Designing a minibinder against CmpR

A binder at this site must cover greasy side chains, supply hydrogen-bond partners to the exposed edge of a β-strand, and accommodate the charged residues scattered around both. The target is the HTH-type transcriptional activator CmpR from Bacillota, possibly just one domain of it, and the binder has 93 residues. Every structure and outcome here is a prediction from a structure prediction model, untested by experiment.

Target sequence: MISRYGIFCKVIETGSFTKTADIIGYSQSAVSQTIKSLEQELSTTLVNRGKDGITLTRDGEQYFPYLHSIYSAELNLNRKHSEMQGLKNSTIRIGTFITVSRFLLPEPMMAFKKKYPEVKFELQQGSYDSIERGILDGNIDFGFVNPDAVTKLETRPLLRQRLQAVLPKNHPLINEKEVTLAQLAQGPIILPDEGEYNLLLRAFQQEQLTPNIEYKVYDDYSIMSMVEQGLGISAFYDILLAKVKPDLEIREIRERPERTLSLAWHNWDTMPLAARKFIDYIVNSISS

Starting binder: DDDFPSYDEVADLSEDELADAFQDRLSSYGRNHPANLRLYAPSSSGSSSSSSSGSSYDMYVFIIDPPDDDDDAFDFWFRMIDMFLRFLYLLRQ

Here is the predicted structure of the unmutated complex.
Amino acid sequence: MISRYGIFCKVIETGSFTKTADIIGYSQSAVSQTIKSLEQELSTTLVNRGKDGITLTRDGEQYFPYLHSIYSAELNLNRKHSEMQGLKNSTIRIGTFITVSRFLLPEPMMAFKKKYPEVKFELQQGSYDSIERGILDGNIDFGFVNPDAVTKLETRPLLRQRLQAVLPKNHPLINEKEVTLAQLAQGPIILPDEGEYNLLLRAFQQEQLTPNIEYKVYDDYSIMSMVEQGLGISAFYDILLAKVKPDLEIREIRERPERTLSLAWHNWDTMPLAARKFIDYIVNSISS
Amino acid sequence: DDDFPSYDEVADLSEDELADAFQDRLSSYGRNHPANLRLYAPSSSGSSSSSSSGSSYDMYVFIIDPPDDDDDAFDFWFRMIDMFLRFLYLLRQ
Repeated sequence: MISRYGIFCKVIETGSFTKTADIIGYSQSAVSQTIKSLEQELSTTLVNRGKDGITLTRDGEQYFPYLHSIYSAELNLNRKHSEMQGLKNSTIRIGTFITVSRFLLPEPMMAFKKKYPEVKFELQQGSYDSIERGILDGNIDFGFVNPDAVTKLETRPLLRQRLQAVLPKNHPLINEKEVTLAQLAQGPIILPDEGEYNLLLRAFQQEQLTPNIEYKVYDDYSIMSMVEQGLGISAFYDILLAKVKPDLEIREIRERPERTLSLAWHNWDTMPLAARKFIDYIVNSISS
Repeated sequence: DDDFPSYDEVADLSEDELADAFQDRLSSYGRNHPANLRLYAPSSSGSSSSSSSGSSYDMYVFIIDPPDDDDDAFDFWFRMIDMFLRFLYLLRQ
């Protein structure tokens, strides 16, 4: 439960009783009454209601550093209490997808589990859209996204990933050092099914190309087998190809379609402590 | 691979039966920290994305409590997740 000091700080941050009430799950009248209670205790008016929203009065400016310091101390106490409990009964809820779960999560999860053996992980596999919905609904603490595919989240870049073309060993394009999107568009393409946002399809659209897509397939090993058998060509992110090392021809794509794999959350300050600490492990595992 | 069902063993199963089969393999691995495989049934907004490829992914929930001192157990868990998702997708083809 947020204190009167936290409510005050949030009102000043948002400039609005209504926005603050929405964020913290209170009624607007409860937020307003809380501010009034604090003003009565200090025997002065702390906020103005004007055309630019809620702002500090002159006295509010004098009191704000102290009210903010009290709130900061409360946050620090809560963080310390959680640390003293060893994050017991903490479950970190992560929105993810197959390549992240296979290749990026295991190392930081293993390291984190060694330090916090009672922490559990809940991996919710999905599309960027389902991850965004889960974060906004409070069912996911943070997730992995392409920031171009989400609109309502705070994001932090992690890793740039580029698409590379994959071809069978005898394909005519293996004679090229790199391939263009126009060449790939000739297909037949076995399209990796990434859900609503598909980087390769958007790259074709940006070049005003109509790709010859014959198959839509989710499973990357199935796609690789289909390419090997000569059913078509495809594209995968460089990190997957570096890890799997399929027996296929790999070529750069001249137009370099890229995503910036990013972490995403609704609000950093309201994220559970275990999740915030685990994000550090993710960042460290990628930067090394 | 001997620790996982073959596709032939699961090809006629429903998705819930597939999840149960993989959960049975996890339980028989003999650890006190089993993963729990739960299919998050797509909501009415995301379930029938047959007309829209943009919502073809389902949410799959894996509650993971792997051993803190067993790197092989981590590898087993993630191979299991990968195999489950591969078979789930093949069943939907």

At the start, the binder's second strand pairs with the target's strand from Phe121 to Gln125 through the backbones of Tyr60, Phe62 and Ile64. The binder's second helix lies alongside, with Phe74, Phe78 and Leu85 covering target residues that include Ile98, Pro106, Met109 and Met110. Each step mutates the running best and is compared with it.

Step 1, P66A, ranks lower than the starting design and is dropped. The binder's Pro66, in the loop between the second strand and helix, only grazes the target's Lys113, yet with alanine the model cannot place the binder reliably. So faint a contact does not explain this. Proline restricts the backbone and may hold the loop in a useful shape.

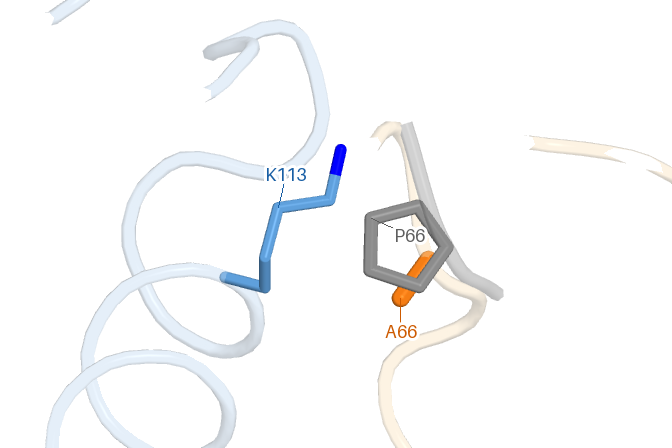
P66A beside the target's Lys113, with the old side chain in gray, the new one in orange and target residues in blue. Here and below, any dashes link polar atoms that lie close in one sampled model; only those that persist from model to model count as bonds in the text.

Step 2, P34G/P42Y/I63T/W77Y, ranks higher and becomes the running best. The binder shifts, and in its first strand Tyr42 hydrogen-bonds to the target's Gln124, where proline had no lasting contact. Binder Ser44 gains a hydrogen bond to target Arg133. Within the binder, Tyr77 brushes the target's Phe121 and Leu123, which tryptophan did not, Thr63 keeps isoleucine's contact with the target's Glu122, and loop position 34 stays off the interface. The new hydrogen bonds plausibly help, but no single mutation can be credited.

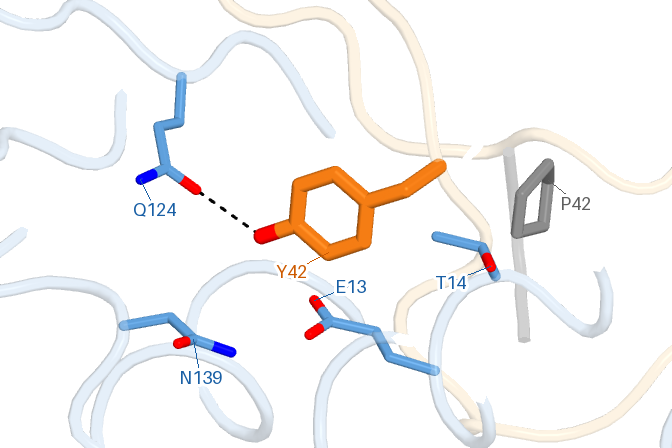
P42Y with the target's Glu13, Thr14, Gln124 and Asn139, the old binder laid onto the new pose.

Step 3, M83R, is superior by the score and is carried forward. Neither methionine nor arginine at this position in the binder's second helix makes lasting contact with the target. An unfavorable approach between binder Asp82 and target Asp219 disappears, so the benefit may be indirect. Arginine may also suit an exposed helix surface better.

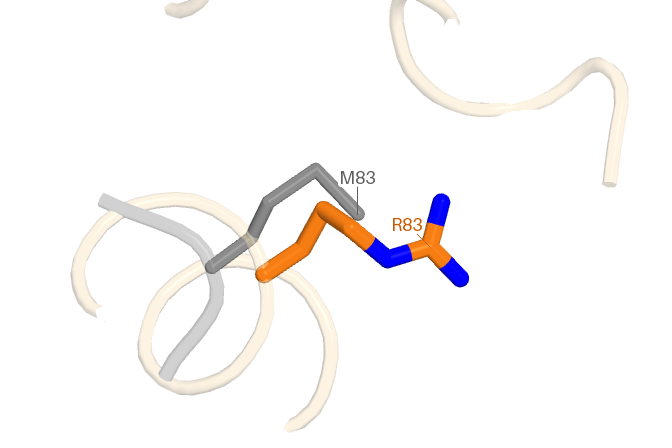
M83R, with no target residue near enough to be drawn.

With Y42H/Y60Q/T63I/F74L, step 4 ranks lower and is set aside. The pose moves, the binder's His42 fails to keep tyrosine's hydrogen bond to the target's Gln124, and the bonds from binder Tyr40 and Ser44 to target Glu122 and Arg133 vanish too. The binder's Leu74 meets target Pro106 and Met110, whereas phenylalanine covered Met109, Met110 and Lys113. Binder Gln60 preserves the backbone pairing, and Ile63 still touches target Glu122. The lost hydrogen bonds may outweigh the new packing by binder Met59 and Ile64.

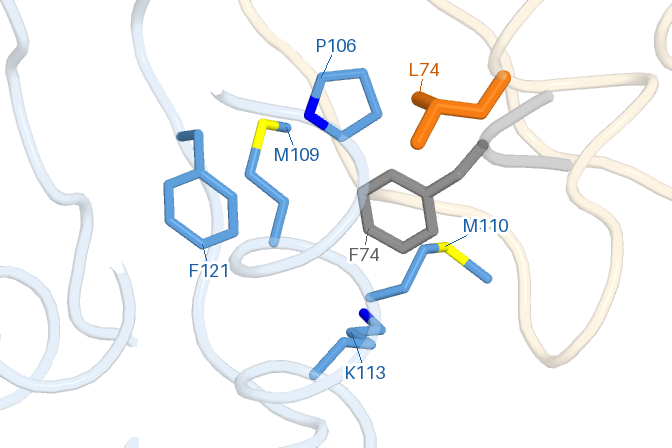
F74L among the target's Pro106, Met109, Met110, Lys113 and Phe121.

In step 5, S44T/S45D/F62L ranks higher, giving a new running best. In the binder's loop, Thr44 retains a hydrogen bond to the target's Arg133, while Asp45, like serine before it, only skims that residue. The binder's Leu62 keeps its backbone bond to target Leu123 but gives up phenylalanine's contact with Gln125. As the pose adjusts, binder Asp58, Ile64 and Pro66 pick up target Ser130, Leu123 and Glu118, respectively, while the salt bridge from binder Asp65 to target Lys113 is lost. The gain may come from this overall reseating.

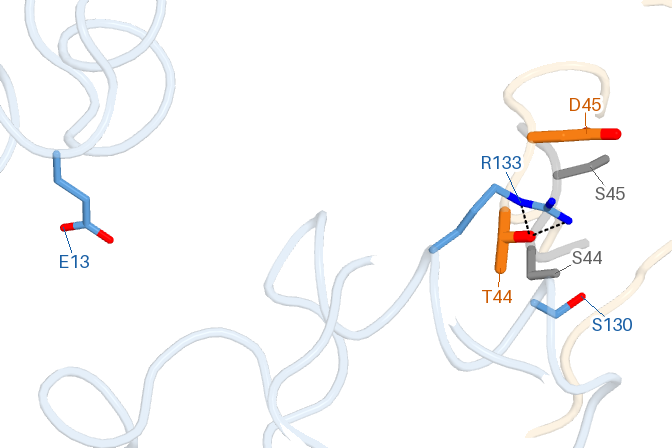
S44T/S45D near the target's Glu13, Ser130 and Arg133.

Step 6, F78R, is far inferior by the score, so phenylalanine stays. Both side chains extend from the binder's second helix to the target's Arg102 and Pro106. Arginine, however, replaces a flat nonpolar ring with a positive charge beside another positive charge, a likely reason for the drop. Further along, binder Phe84 leaves target Leu123, and the salt bridge from binder Arg92 to target Asp193 breaks.

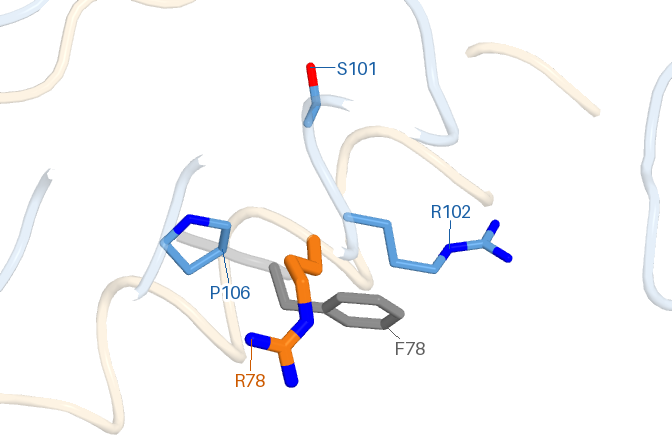
F78R beside the target's Ser101, Arg102 and Pro106.

Y42L/D65A/F84H/R92K, step 7, ranks far lower and is discarded. No reliable complex emerges, so only the old contacts can be read. The binder's Tyr42 hydrogen-bonded to target Gln124, its Asp65 and Arg92 formed salt bridges with target Lys120 and Asp193, and its Phe84 covered target Leu123 and Gln125. Leucine and alanine cannot make those polar interactions, and histidine is less greasy than phenylalanine, though lysine keeps the charge. Their separate effects are unknown.

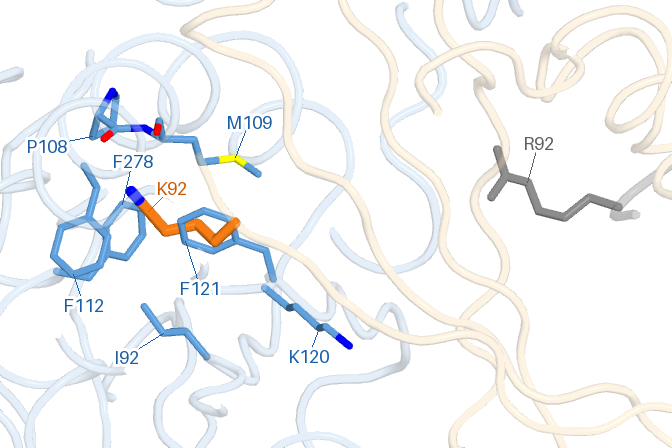
R92K, with the variant laid onto the earlier design's pose and the target's Ile92, Pro108, Met109, Phe112, Lys120, Phe121 and Phe278 drawn.

Step 8 tries A11E/S27D/F74L, which is inferior by the score and is not kept. Binder positions 11, in a loop, and 27, in the first helix, stay clear of the target. The binder's Leu74 touches the same target residues as phenylalanine: Pro106, Glu107 and Met110. Elsewhere, binder Tyr40 loses its bond to target Glu122, and binder Pro66 leaves target Glu118 and Lys120. Both variants carrying F74L rank lower, hinting that the larger ring fits better, but neither isolates it.

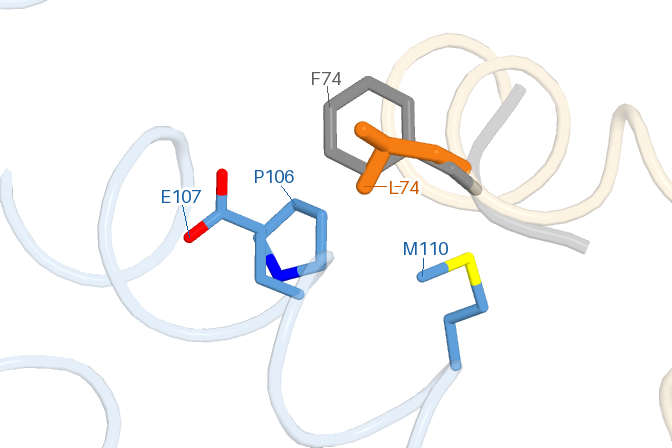
F74L against the target's Pro106, Glu107 and Met110.

For L85T in step 9, the design ranks far lower, and leucine is retained. From the binder's second helix, Leu85 rests against the target's Ile98 and Arg102. Threonine instead hydrogen-bonds to target Gln125 and touches Tyr218, while binder Tyr89 gains a bond to target Asp193. These additions apparently cannot replace leucine's nonpolar fit, and threonine is also less comfortable in a helix.

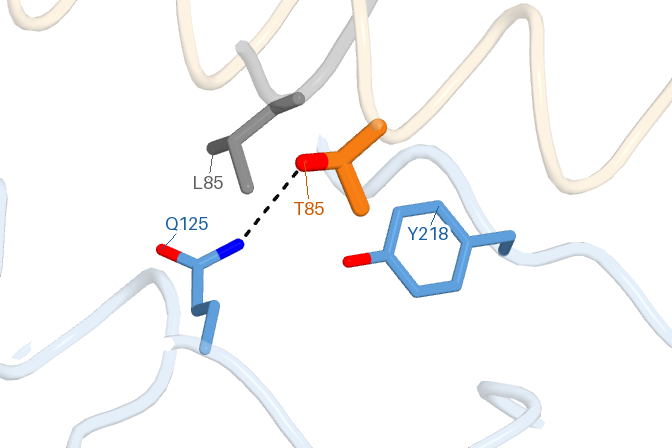
L85T with the target's Gln125 and Tyr218, the old binder laid onto the new pose.

Step 10, D70I, ranks about level with the running best, which stays as it is. Near the start of the binder's second helix, Asp70 forms a salt bridge with the target's Lys113 and touches Lys114. Isoleucine simply leans against Lys113, and binder Ile64 and Pro66 shed some contacts. An exposed salt bridge competes with water, which may explain why this one seems dispensable.

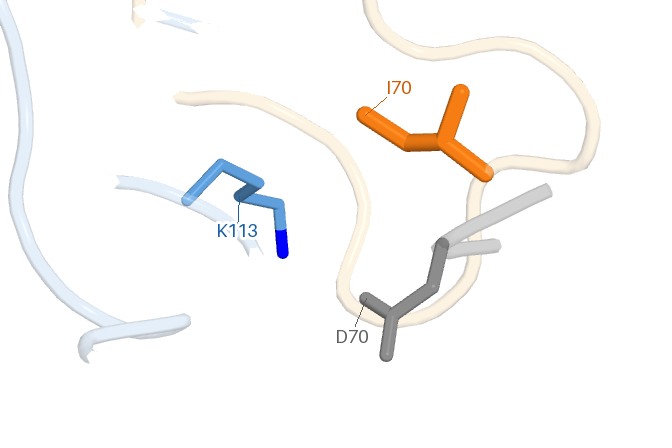
D70I beside the target's Lys113, the old binder laid onto the new pose.

Step 11 brings D45E/Y60L/D82N/L88I, which ranks far lower and is dropped. The binder's longer Glu45 forms a salt bridge with target Arg133, and its Leu60 maintains the backbone pairing. In the binder's helix, though, Asn82 gives up aspartate's salt bridge to target Arg102, and Ile88 loses leucine's contact with target Gln125. The pose shifts, costing binder Asp58 and Asp70 polar contacts as well. Neither the new salt bridge nor removing the charge near target Asp219, an approach that had reappeared in the running best, rescues the combination.

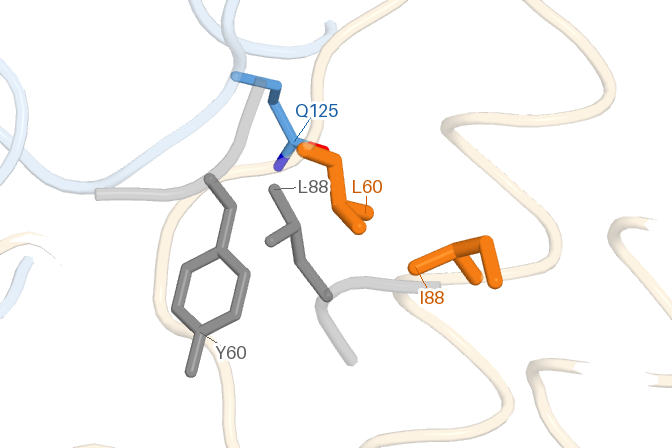
Y60L/L88I around the target's Gln125.

Step 12, Y42T/D45Q/L62K/P67Y, is far inferior by the score and is left behind, with the binder's placement uncertain. Previously, binder Tyr42 bonded to target Gln124, Asp45 skimmed target Arg133, Leu62 paired with target Leu123, and Pro67 touched and hydrogen-bonded to target Lys113. Threonine is probably too short to stand in for tyrosine, lysine may put a charge in greasy surroundings, and losing proline may loosen the loop. Any of these could contribute.

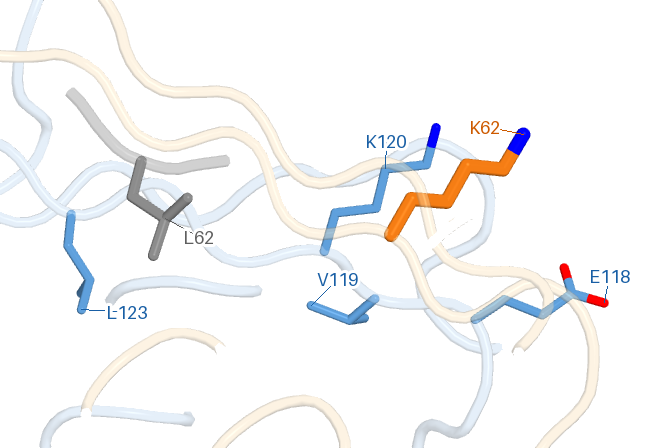
L62K with the target's Glu118, Val119, Lys120 and Leu123, the variant laid onto the earlier design's pose.

With D12G/P67A/F78R, step 13 ranks far lower and is not adopted. Binder position 12 stays off the interface. The binder's Ala67 loses proline's contacts with target Lys113, and its neighbor Pro66 leaves target Glu118 and Lys120. The binder's Arg78 only grazes target Pro106, where phenylalanine covered both Pro106 and Arg102. F78R alone already caused a large drop, so the cost of P67A cannot be judged.

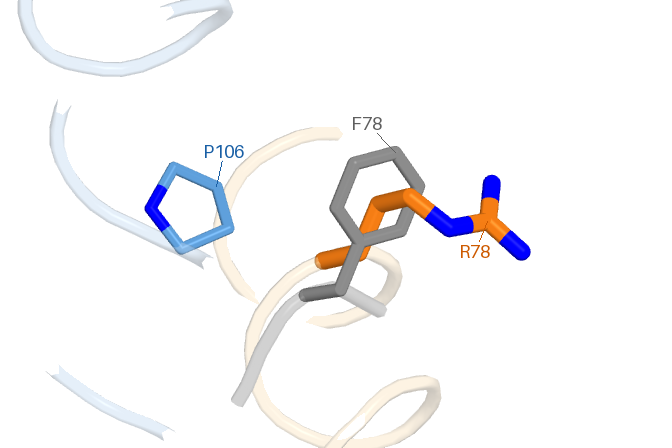
F78R beside the target's Pro106, the old binder laid onto the new pose.

T44P/Y77F/L85F, in step 14, ranks far lower, leaving the running best unchanged. The binder's Pro44 cannot make threonine's hydrogen bond to target Arg133. Binder Tyr77 had settled among the target's Pro106, Met109, Met110, Lys113 and Phe121, but phenylalanine only brushes Met109 in the shifted pose. The binder's Phe85 moves to target Leu123 and Gln125, abandoning Ile98 and Arg102 as threonine did. This suggests that shape matters at position 85, although the mutations share the outcome.

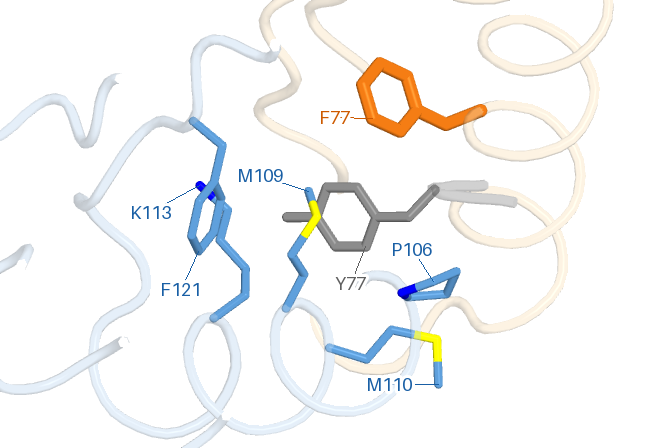
Y77F among the target's Pro106, Met109, Met110, Lys113 and Phe121.

Step 15, Y60D/P66L/I81Y, is far inferior by the score and is discarded, as the model finds no dependable arrangement. Binder Tyr60 had paired with target Gln125, and aspartate tends to suit strands poorly. Binder Pro66 had nestled against target Lys113 and Glu118 through Lys120, and leucine lacks its rigidity. Binder Ile81 had fitted among target Ser101, Arg102, Pro106 and Leu123, where tyrosine may be too bulky. These explanations cannot be separated.

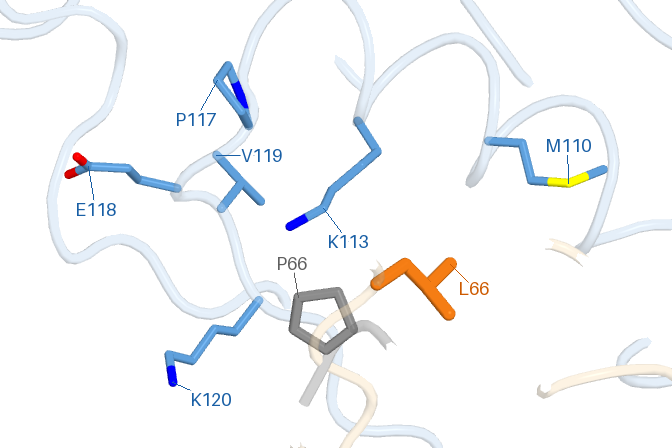
P66L near the target's Met110, Lys113, Pro117, Glu118, Val119 and Lys120.

The overall best is the design from step 5, carrying P34G/P42Y/S44T/S45D/F62L/I63T/W77Y/M83R. It ranks far higher than the start, and its interface is predicted with confidence.

Final binder: DDDFPSYDEVADLSEDELADAFQDRLSSYGRNHGANLRLYAYSTDGSSSSSSSGSSYDMYVLTIDPPDDDDDAFDFYFRMIDRFLRFLYLLRQ

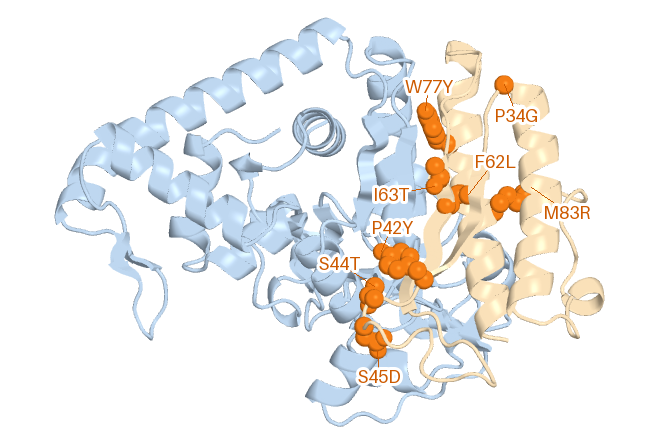
The whole final complex, with the target in pale blue, the binder in pale orange and side chains that differ from the start as orange spheres.

The predictions favor a binder that pairs its backbone at positions 60, 62 and 64 with the target's strand edge and lays a nonpolar helix face beside it. Single mutations give the firmest support to phenylalanine at binder position 78, leucine at 85 and proline at 66, along with arginine away from the interface at 83. Evidence from combined mutations also favors binder Phe74, Tyr77 and Ile81 over the target's greasy patch, and hydrogen-bonding side chains at binder positions 42 and 44, tyrosine and threonine, facing the target's Gln124 and Arg133.

Around the rim, the favored design pairs binder Asp65, Asp82 and Arg92 with target Lys120, Arg102 and Asp193, although none is tested alone and the charge at binder position 70 appears optional. The predictions argue against placing a positive charge at binder position 78, replacing the proline at 66, or trading a well-fitted nonpolar side chain for extra hydrogen bonds.